# A minibinder for a MADF domain-containing protein

The target is a MADF domain-containing protein from Endopterygota.

Target sequence: MMWSGEQLLELISLYQENPVIWDPKNPHYFKKNLKNDAWSNIAHSLERDVEECKNKMISLLASHRREKGKVKKSHSSGRGGDETYKSTWFAYKALAFLGDRNNPRKRRNTEVTALN

Starting binder sequence: PPLSPGERERDSRLRFRIMHLYLTALSLIYYHPSEEAPRLFARYRRRIRAREEPRQLAAELIRDLRRLFARHGLGAEIEEAVREIFSQ

Predicted structure:
């Protein structure tokens, strides 16, 4: 039920280790059975329900999108570096591996679709 | 002897910082070609899961990440990460 910071980082680590879930360049990205297998392994490692792990990860990814948006808006406001928004959320940098999945094979959307 | 509540809290914060640095470093180097990086990160993942003594683990992780990142021209990036995560 409750997630410690350490447990959240463990979830992020396990998620990162399974690019089938999150990396559109993974050769199996569109194979739902392989995504389901990866989630089962993540949930087993955490000794938690699959749905609980998926829902927590959805929440983390949504928070990451919001933080990234704040950083982006702070740059587009024409303000200098001393007024640039800097995220203090612990998971922001831990999730930085997601950012490059858009480049230069750039896509407008970095949304999490792995849960479907 | 058993750890005091304060010592347990200190160890817990240090383990959090270790995992935080581990993932941050992994993210920084993820798209750089390296045969060495996957082995280093796999080794430290095992040590973190084994809950090795956190002061020694942190010191060795920082040392090894500095060496790896220097080889890839990422020395400034790892120093910033270490400073941000382990500063008081």
């Amino acid at each position: 039920m409750m997630w410690s910071g350490e447990q959240l980082l463990e979830l992020i680590s396990l998620y990162q280790e399974n690019p089938v879930i999150w990396d559109p360049k993974n050769p199996h990205y569109f194979k739902k059975n392989l995504k389901n297998d990866a989630w089962s392994n993540i949930a087993h490692s955490l000794e938690r329900d699959v749905e609980e792990c998926k829902n927590k990860m959805i929440s983390l990814l949504a928070s990451h999108r919001r933080e990234k948006g704040k950083v982006k808006k702070s740059h587009s406001s024409g303000r200098g570096g001393d007024e640039t928004y800097k995220s203090t959320w612990f998971a922001y940098k831990a999730l930085a591996f997601l950012g490059d999945r858009n480049n230069p094979r750039k896509r407008r959307n970095t949304e999490v679709t792995a849960l479907n | 002897p058993p750890l005091s509540p304060g010592e347990r809290e200190r160890d817990s914060r240090l383990r959090f910082r270790i995992m935080h640095l581990y993932l941050t470093a992994l993210s920084l180097i993820y798209y750089h070609p390296s045969e060495e990086a996957p082995r280093l990160f796999a080794r430290y993942r095992r040590r973190i899961r084994a809950r090795e003594e956190p002061r020694q683990l942190a010191a060795e992780l920082i040392r090894d990440l500095r060496r790896l990142f220097a080889r890839h021209g990422l020395g400034a990036e790892i120093e910033e990460a270490v400073r941000e995560i382990f500063s008081q």

Every structure and binding outcome described here is a computational prediction, not a measurement.

## Helix 1 and the charges on helix 2

Would T24->K and S27->T help or hurt the predicted interaction with the target? Hurt, and badly. In helix 1 of the starting binder, T24 rests against target K93, while S27 hydrogen-bonds to the target backbone at A94 and F97. The variant cannot be placed reliably on the target. Lysine may repel K93, or threonine's extra methyl may crowd the backbone.

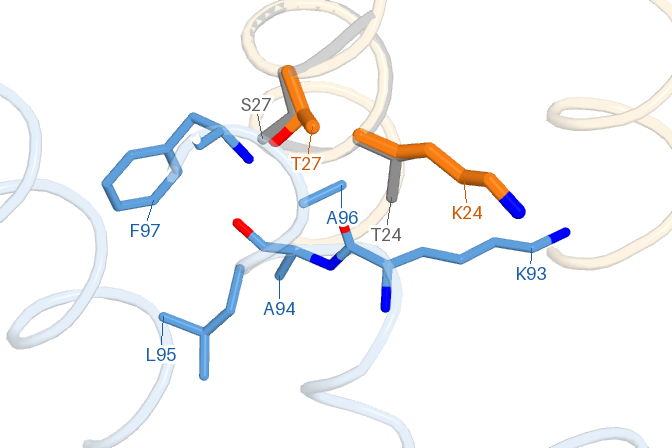
S27->T and T24->K near target K93, A94 and F97, with old side chains gray, new ones orange and target residues blue. Here and below, any dashes link polar atoms that lie close in one sampled model; the text counts only contacts that most of the models share.

Do Y31->L and R45->T raise predicted binding? They don't; they lower it sharply. The binder's loop residue Y31 hydrogen-bonds to the backbone of target F97, and R45, on helix 2, forms salt bridges with target E10 and E17. Leucine has no hydroxyl and threonine no charge, which may be why no dependable binding arrangement emerges.

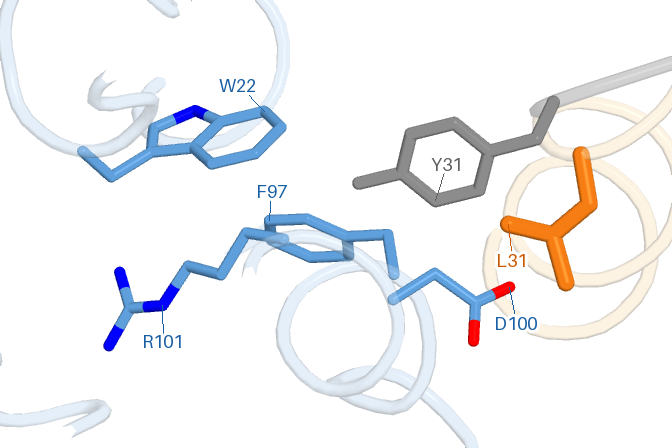
Y31->L, overlaid on the earlier pose, near target W22, F97 and D100.

Is the variant with R15->K and L26->F a stronger predicted binder than the running best, still the starting design? No, weaker. Either residue at binder position 15 only grazes target E6. On helix 1, phenylalanine keeps L26's contact with target Q16 and also reaches target F97, but binder R45 loses its salt bridge to target E10. The larger ring may disturb the fit nearby.

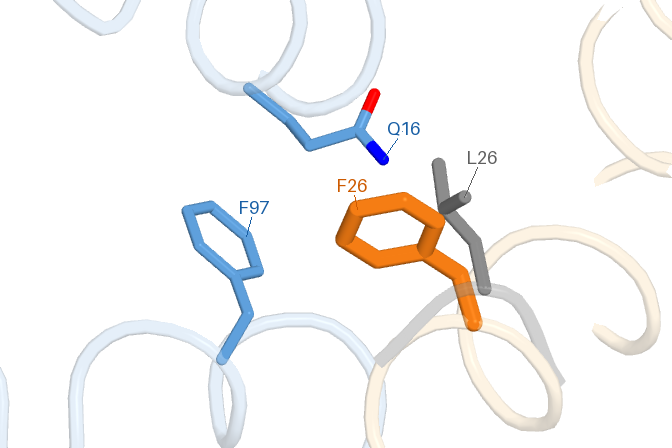
L26->F beside target Q16 and F97.

Do F16->Q and R45->Q render the binder less effective in the prediction? Yes, far less. Binder F16, on helix 1, lies against target G5, L9 and F90, whereas glutamine finds no lasting contact. The binder docks differently, with its Q45 meeting target I58 and S59. Losing a hydrophobic ring and a charge together plausibly leaves too little to hold the original site.

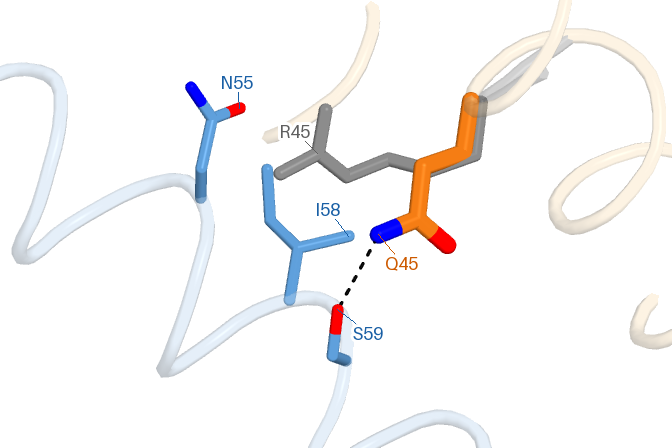
R45->Q near target N55, I58 and S59, with the old binder overlaid on the new pose.

## Along helix 1 and into the loop

Would Y22->H and H32->Y help or hurt modelled binding? Help, and both mutations are carried forward. Binder Y22, on helix 1, only brushes target S13, and neither new residue holds a contact with the target. Elsewhere, binder M19 gains target E6 while binder F16 loses target F90. These rearrangements do not clearly explain the improvement.

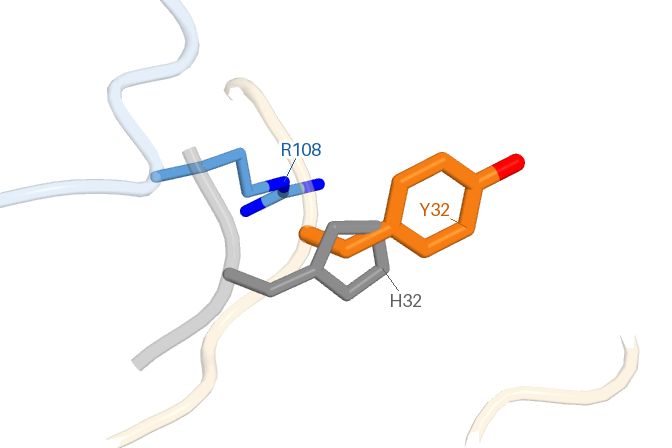
H32->Y near target R108.

Do S12->A and L23->V raise predicted binding? They do, and both join the running best. Binder L23 sits against target I12, S13 and A94; the shorter valine leans on target L9 instead. Binder S27 now hydrogen-bonds to the target backbone at K93, A96 and F97 as well as A94, so perhaps the smaller neighbor lets helix 1 seat better. A12 has no persistent target contact, though alanine's preference for helices could contribute.

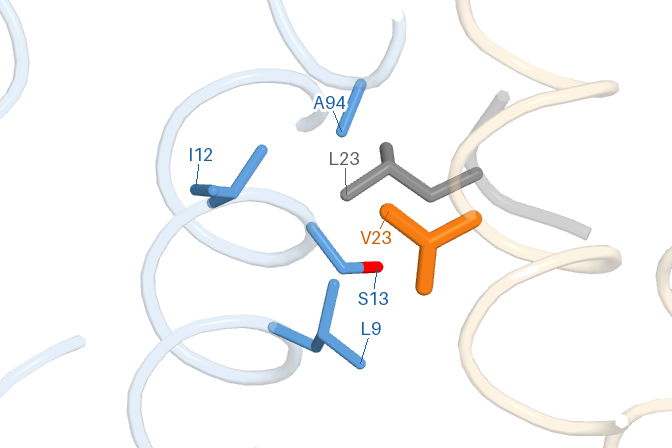
L23->V among target L9, I12, S13 and A94.

Is the variant with L26->A and S27->D expected to bind more strongly than the running best? No, far more weakly, and it has no trustworthy placement on the target. Alanine gives up most of the side chain that meets target Q16. Aspartate replaces a hydroxyl that can donate a hydrogen bond with a negative group that normally cannot, a likely mismatch for the target's backbone carbonyls.

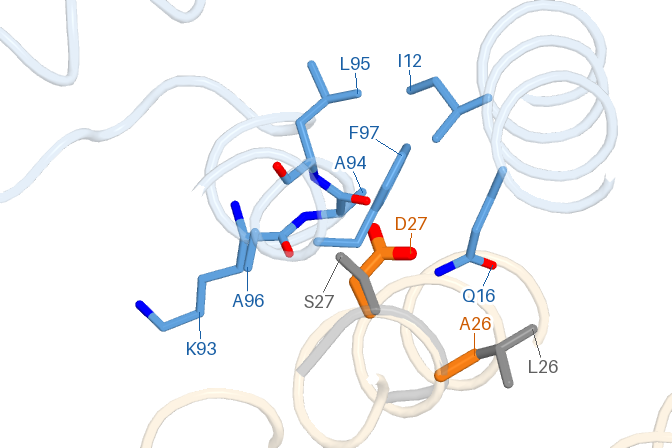
S27->D and L26->A, overlaid on the earlier pose, near target Q16, K93, A94, A96 and F97.

## The contact face of helix 1

Do M19->W and T24->L make the modelled binder less effective? Yes, less effective. Tryptophan keeps methionine's contacts with target E6, L9 and E10 and adds S13, while leucine meets target K93 as threonine does. But the binder shifts, separating its F16 from target E6 and its Y30 from target Q16. The added bulk may cost more in fit than it gains in surface.

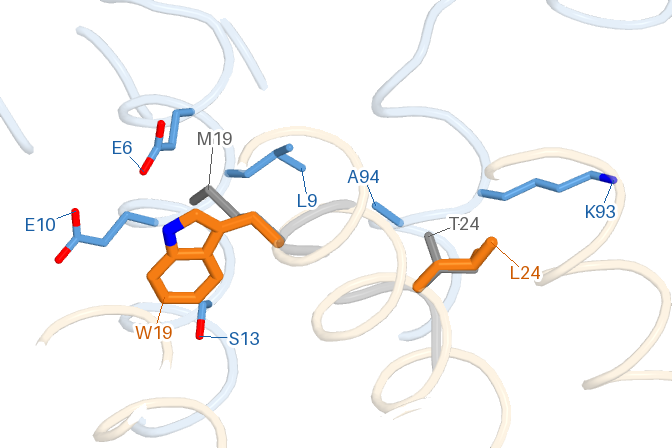
M19->W and T24->L near target E6, L9, E10, S13 and K93, with the old binder overlaid on the new pose.

Would F16->N and H20->Y help or hurt the computed interaction? Hurt, by a wide margin. Asparagine scarcely reaches target G5, E6 and L9, which phenylalanine covers. Tyrosine retains histidine's hydrogen bond to the backbone of target F90, but the binder moves, and its S27 loses the bond to target K93. As with glutamine, a polar amide at position 16 seems a poor cover for the target's L9.

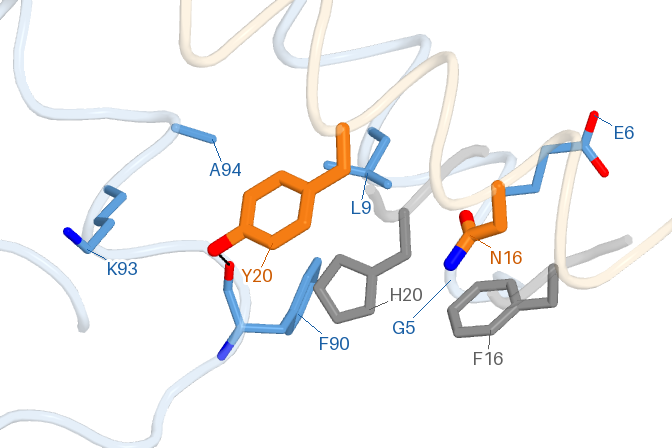
H20->Y and F16->N near target G5, E6, L9, F90 and A94.

Do V23->A and E84->D raise predicted binding? No, it falls steeply. On binder helix 4, aspartate preserves glutamate's salt bridge with target K93. Alanine, however, trades valine's packing against target L9 for glancing contacts. Position 23 is therefore the likelier cause: the design improves when leucine shrinks to valine, but alanine may leave a gap.

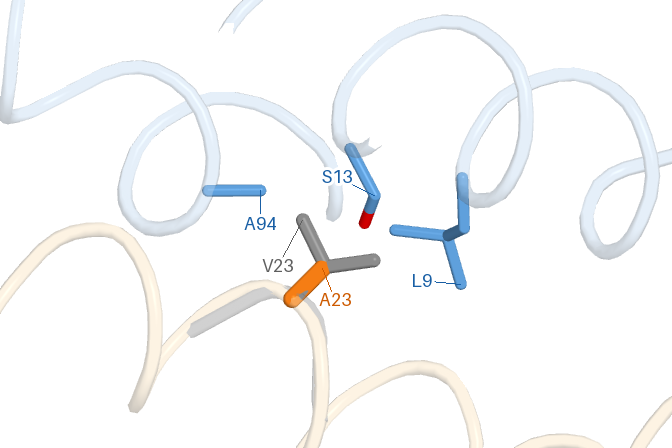
V23->A near target L9, S13 and A94, with the old binder overlaid on the new pose.

Is the variant with F16->H and L26->I a stronger predicted binder than the running best? No, weaker. Histidine still lies against target G5, E6 and L9, and isoleucine still meets target Q16. Nearby, though, binder V23 loses target L9 and binder Y30 loses target Q16. A more polar ring, or a side chain branching closer to the helix, may fit the same partners less well.

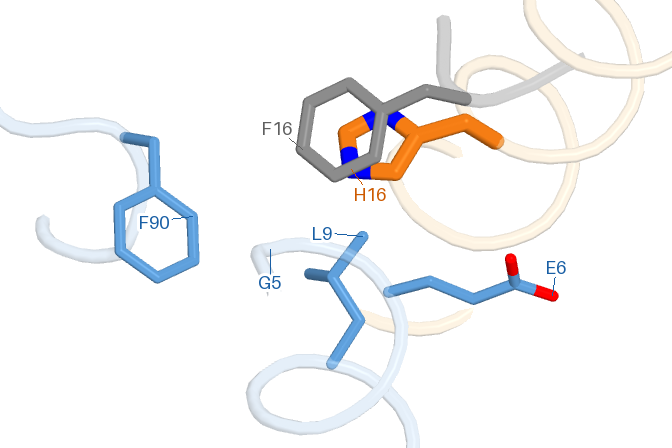
F16->H beside target G5, E6, L9 and F90.

Do F16->D and L26->T leave the binder less effective in the model? Yes, much less. Aspartate gives up phenylalanine's packing and brings a negative charge close to target E6, where repulsion is likely. Threonine, shorter than leucine, hardly reaches target Q16. Both changes could contribute to the loss.

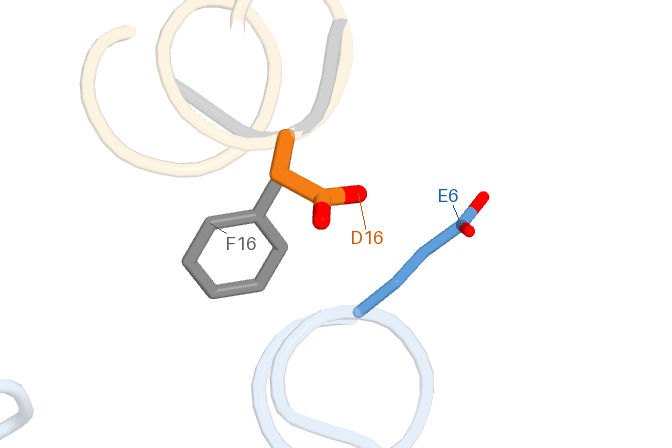
F16->D near target E6, with the old binder overlaid on the new pose.

## Around the loop between helices 1 and 2

Would Y32->R and P38->R help or hurt predicted binding? Help, and the running best takes both. Neither position, 32 in the binder's loop or 38 in helix 2, has a stable target contact before or after, so contacts offer no explanation. Removing proline could steady the helix, or the added charge could act at a distance, but these are conjectures.

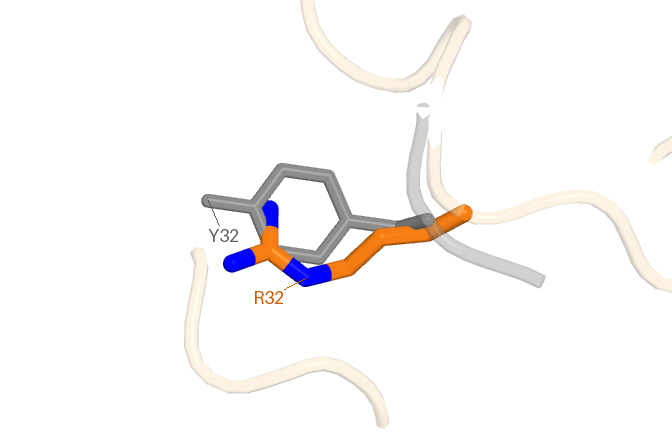
Y32->R, with no target residue close enough to be drawn.

Do L28->F and Y30->H raise modelled binding? They don't; they lower it. On helix 1, phenylalanine packs against target K93 and A96, which leucine only skims. Histidine keeps tyrosine's contacts with target Q16, W22 and F97 and adds a hydrogen bond to Q16. The extra contacts leave the decline unexplained, although the smaller, more polar ring may suit these aromatic neighbors less well.

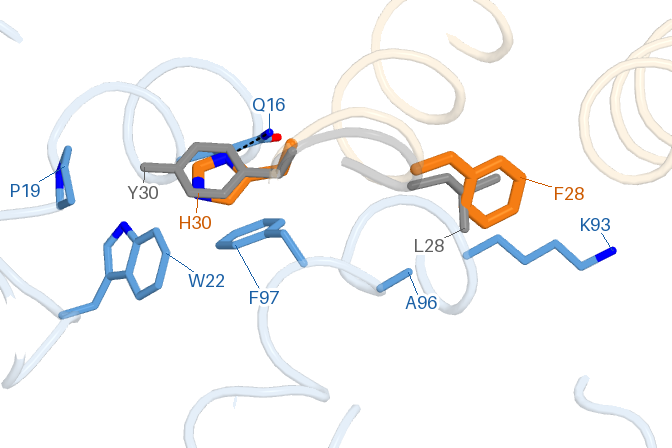
Y30->H and L28->F near target Q16, W22, K93, A96 and F97.

## The side chains facing the target's first helix

Is the variant with F16->L and M19->L a stronger predicted binder than the running best? No, about equivalent, so neither mutation is kept. Binder L16 holds target G5 and E6 but loses L9, while binder L19 holds E6 and L9 but loses E10. Binder R49 also loses its salt bridge to target E10. Keeping both positions hydrophobic and moderate in size may be what makes this tolerable.

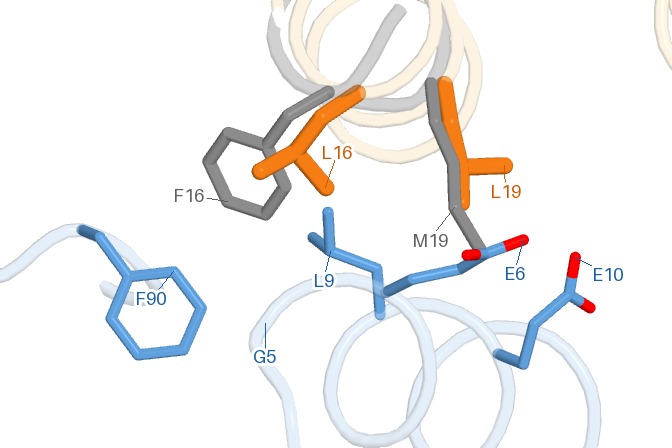
F16->L and M19->L near target G5, E6, L9, E10 and F90.

Do F16->Y and Y30->Q render the binder less effective in the prediction? Yes, less effective. Tyrosine at position 16 retains phenylalanine's contacts with target G5, E6 and L9. Glutamine at position 30 keeps target F97 but loses target Q16 and W22. That missing ring is the more visible explanation, though the new hydroxyl at position 16 may also carry a cost.

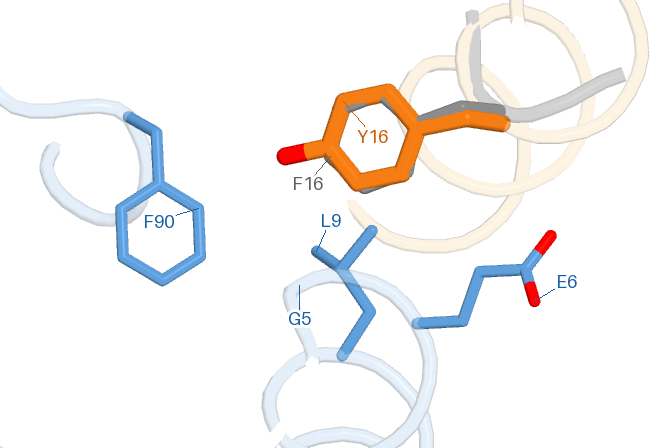
F16->Y beside target G5, E6, L9 and F90.

## What the target wants

The best design overall carries S12->A, Y22->H, L23->V, H32->R (by way of tyrosine) and P38->R. It is predicted to bind far better than the starting design, and its interface is modelled with confidence.

Final binder sequence: PPLSPGERERDARLRFRIMHLHVTALSLIYYRPSEEARRLFARYRRRIRAREEPRQLAAELIRDLRRLFARHGLGAEIEEAVREIFSQ

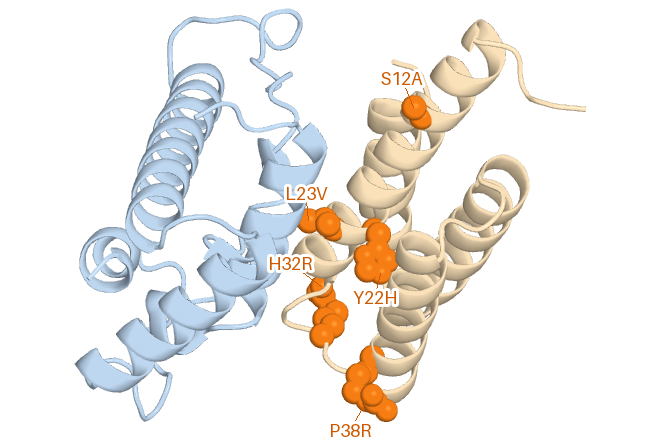
The final complex, with the target pale blue, the binder pale orange and side chains that differ from the start as orange spheres.

Because the mutations come in pairs, preferences at single positions remain inferences. The predictions favor a hydrophobic face on binder helix 1 against target L9 and its neighbors: phenylalanine at 16 and methionine at 19, with leucines tolerated as a pair, and valine at 23. Further along, they favor leucine at 26 against target Q16 and tyrosine at 30 against target Q16, W22 and F97.

They also favor retaining the binder's hydrogen bonds to the target backbone, from H20 to F90, from the small S27 to K93, A94, A96 and F97, and from Y31 to F97. Binder T24 rests against target K93. Complementary charges flank this face, with binder R45 and R49 meeting target E17 and E10, and binder E80 and E84 meeting target K93, E80 also reaching K86.

The predictions disfavor polar or acidic residues at binder position 16, alanine at 23, replacement of L26, S27 or Y30, and loss of the charge at 45. Extra bulk on the contact face also accompanies weaker predicted binding, even when it adds contacts.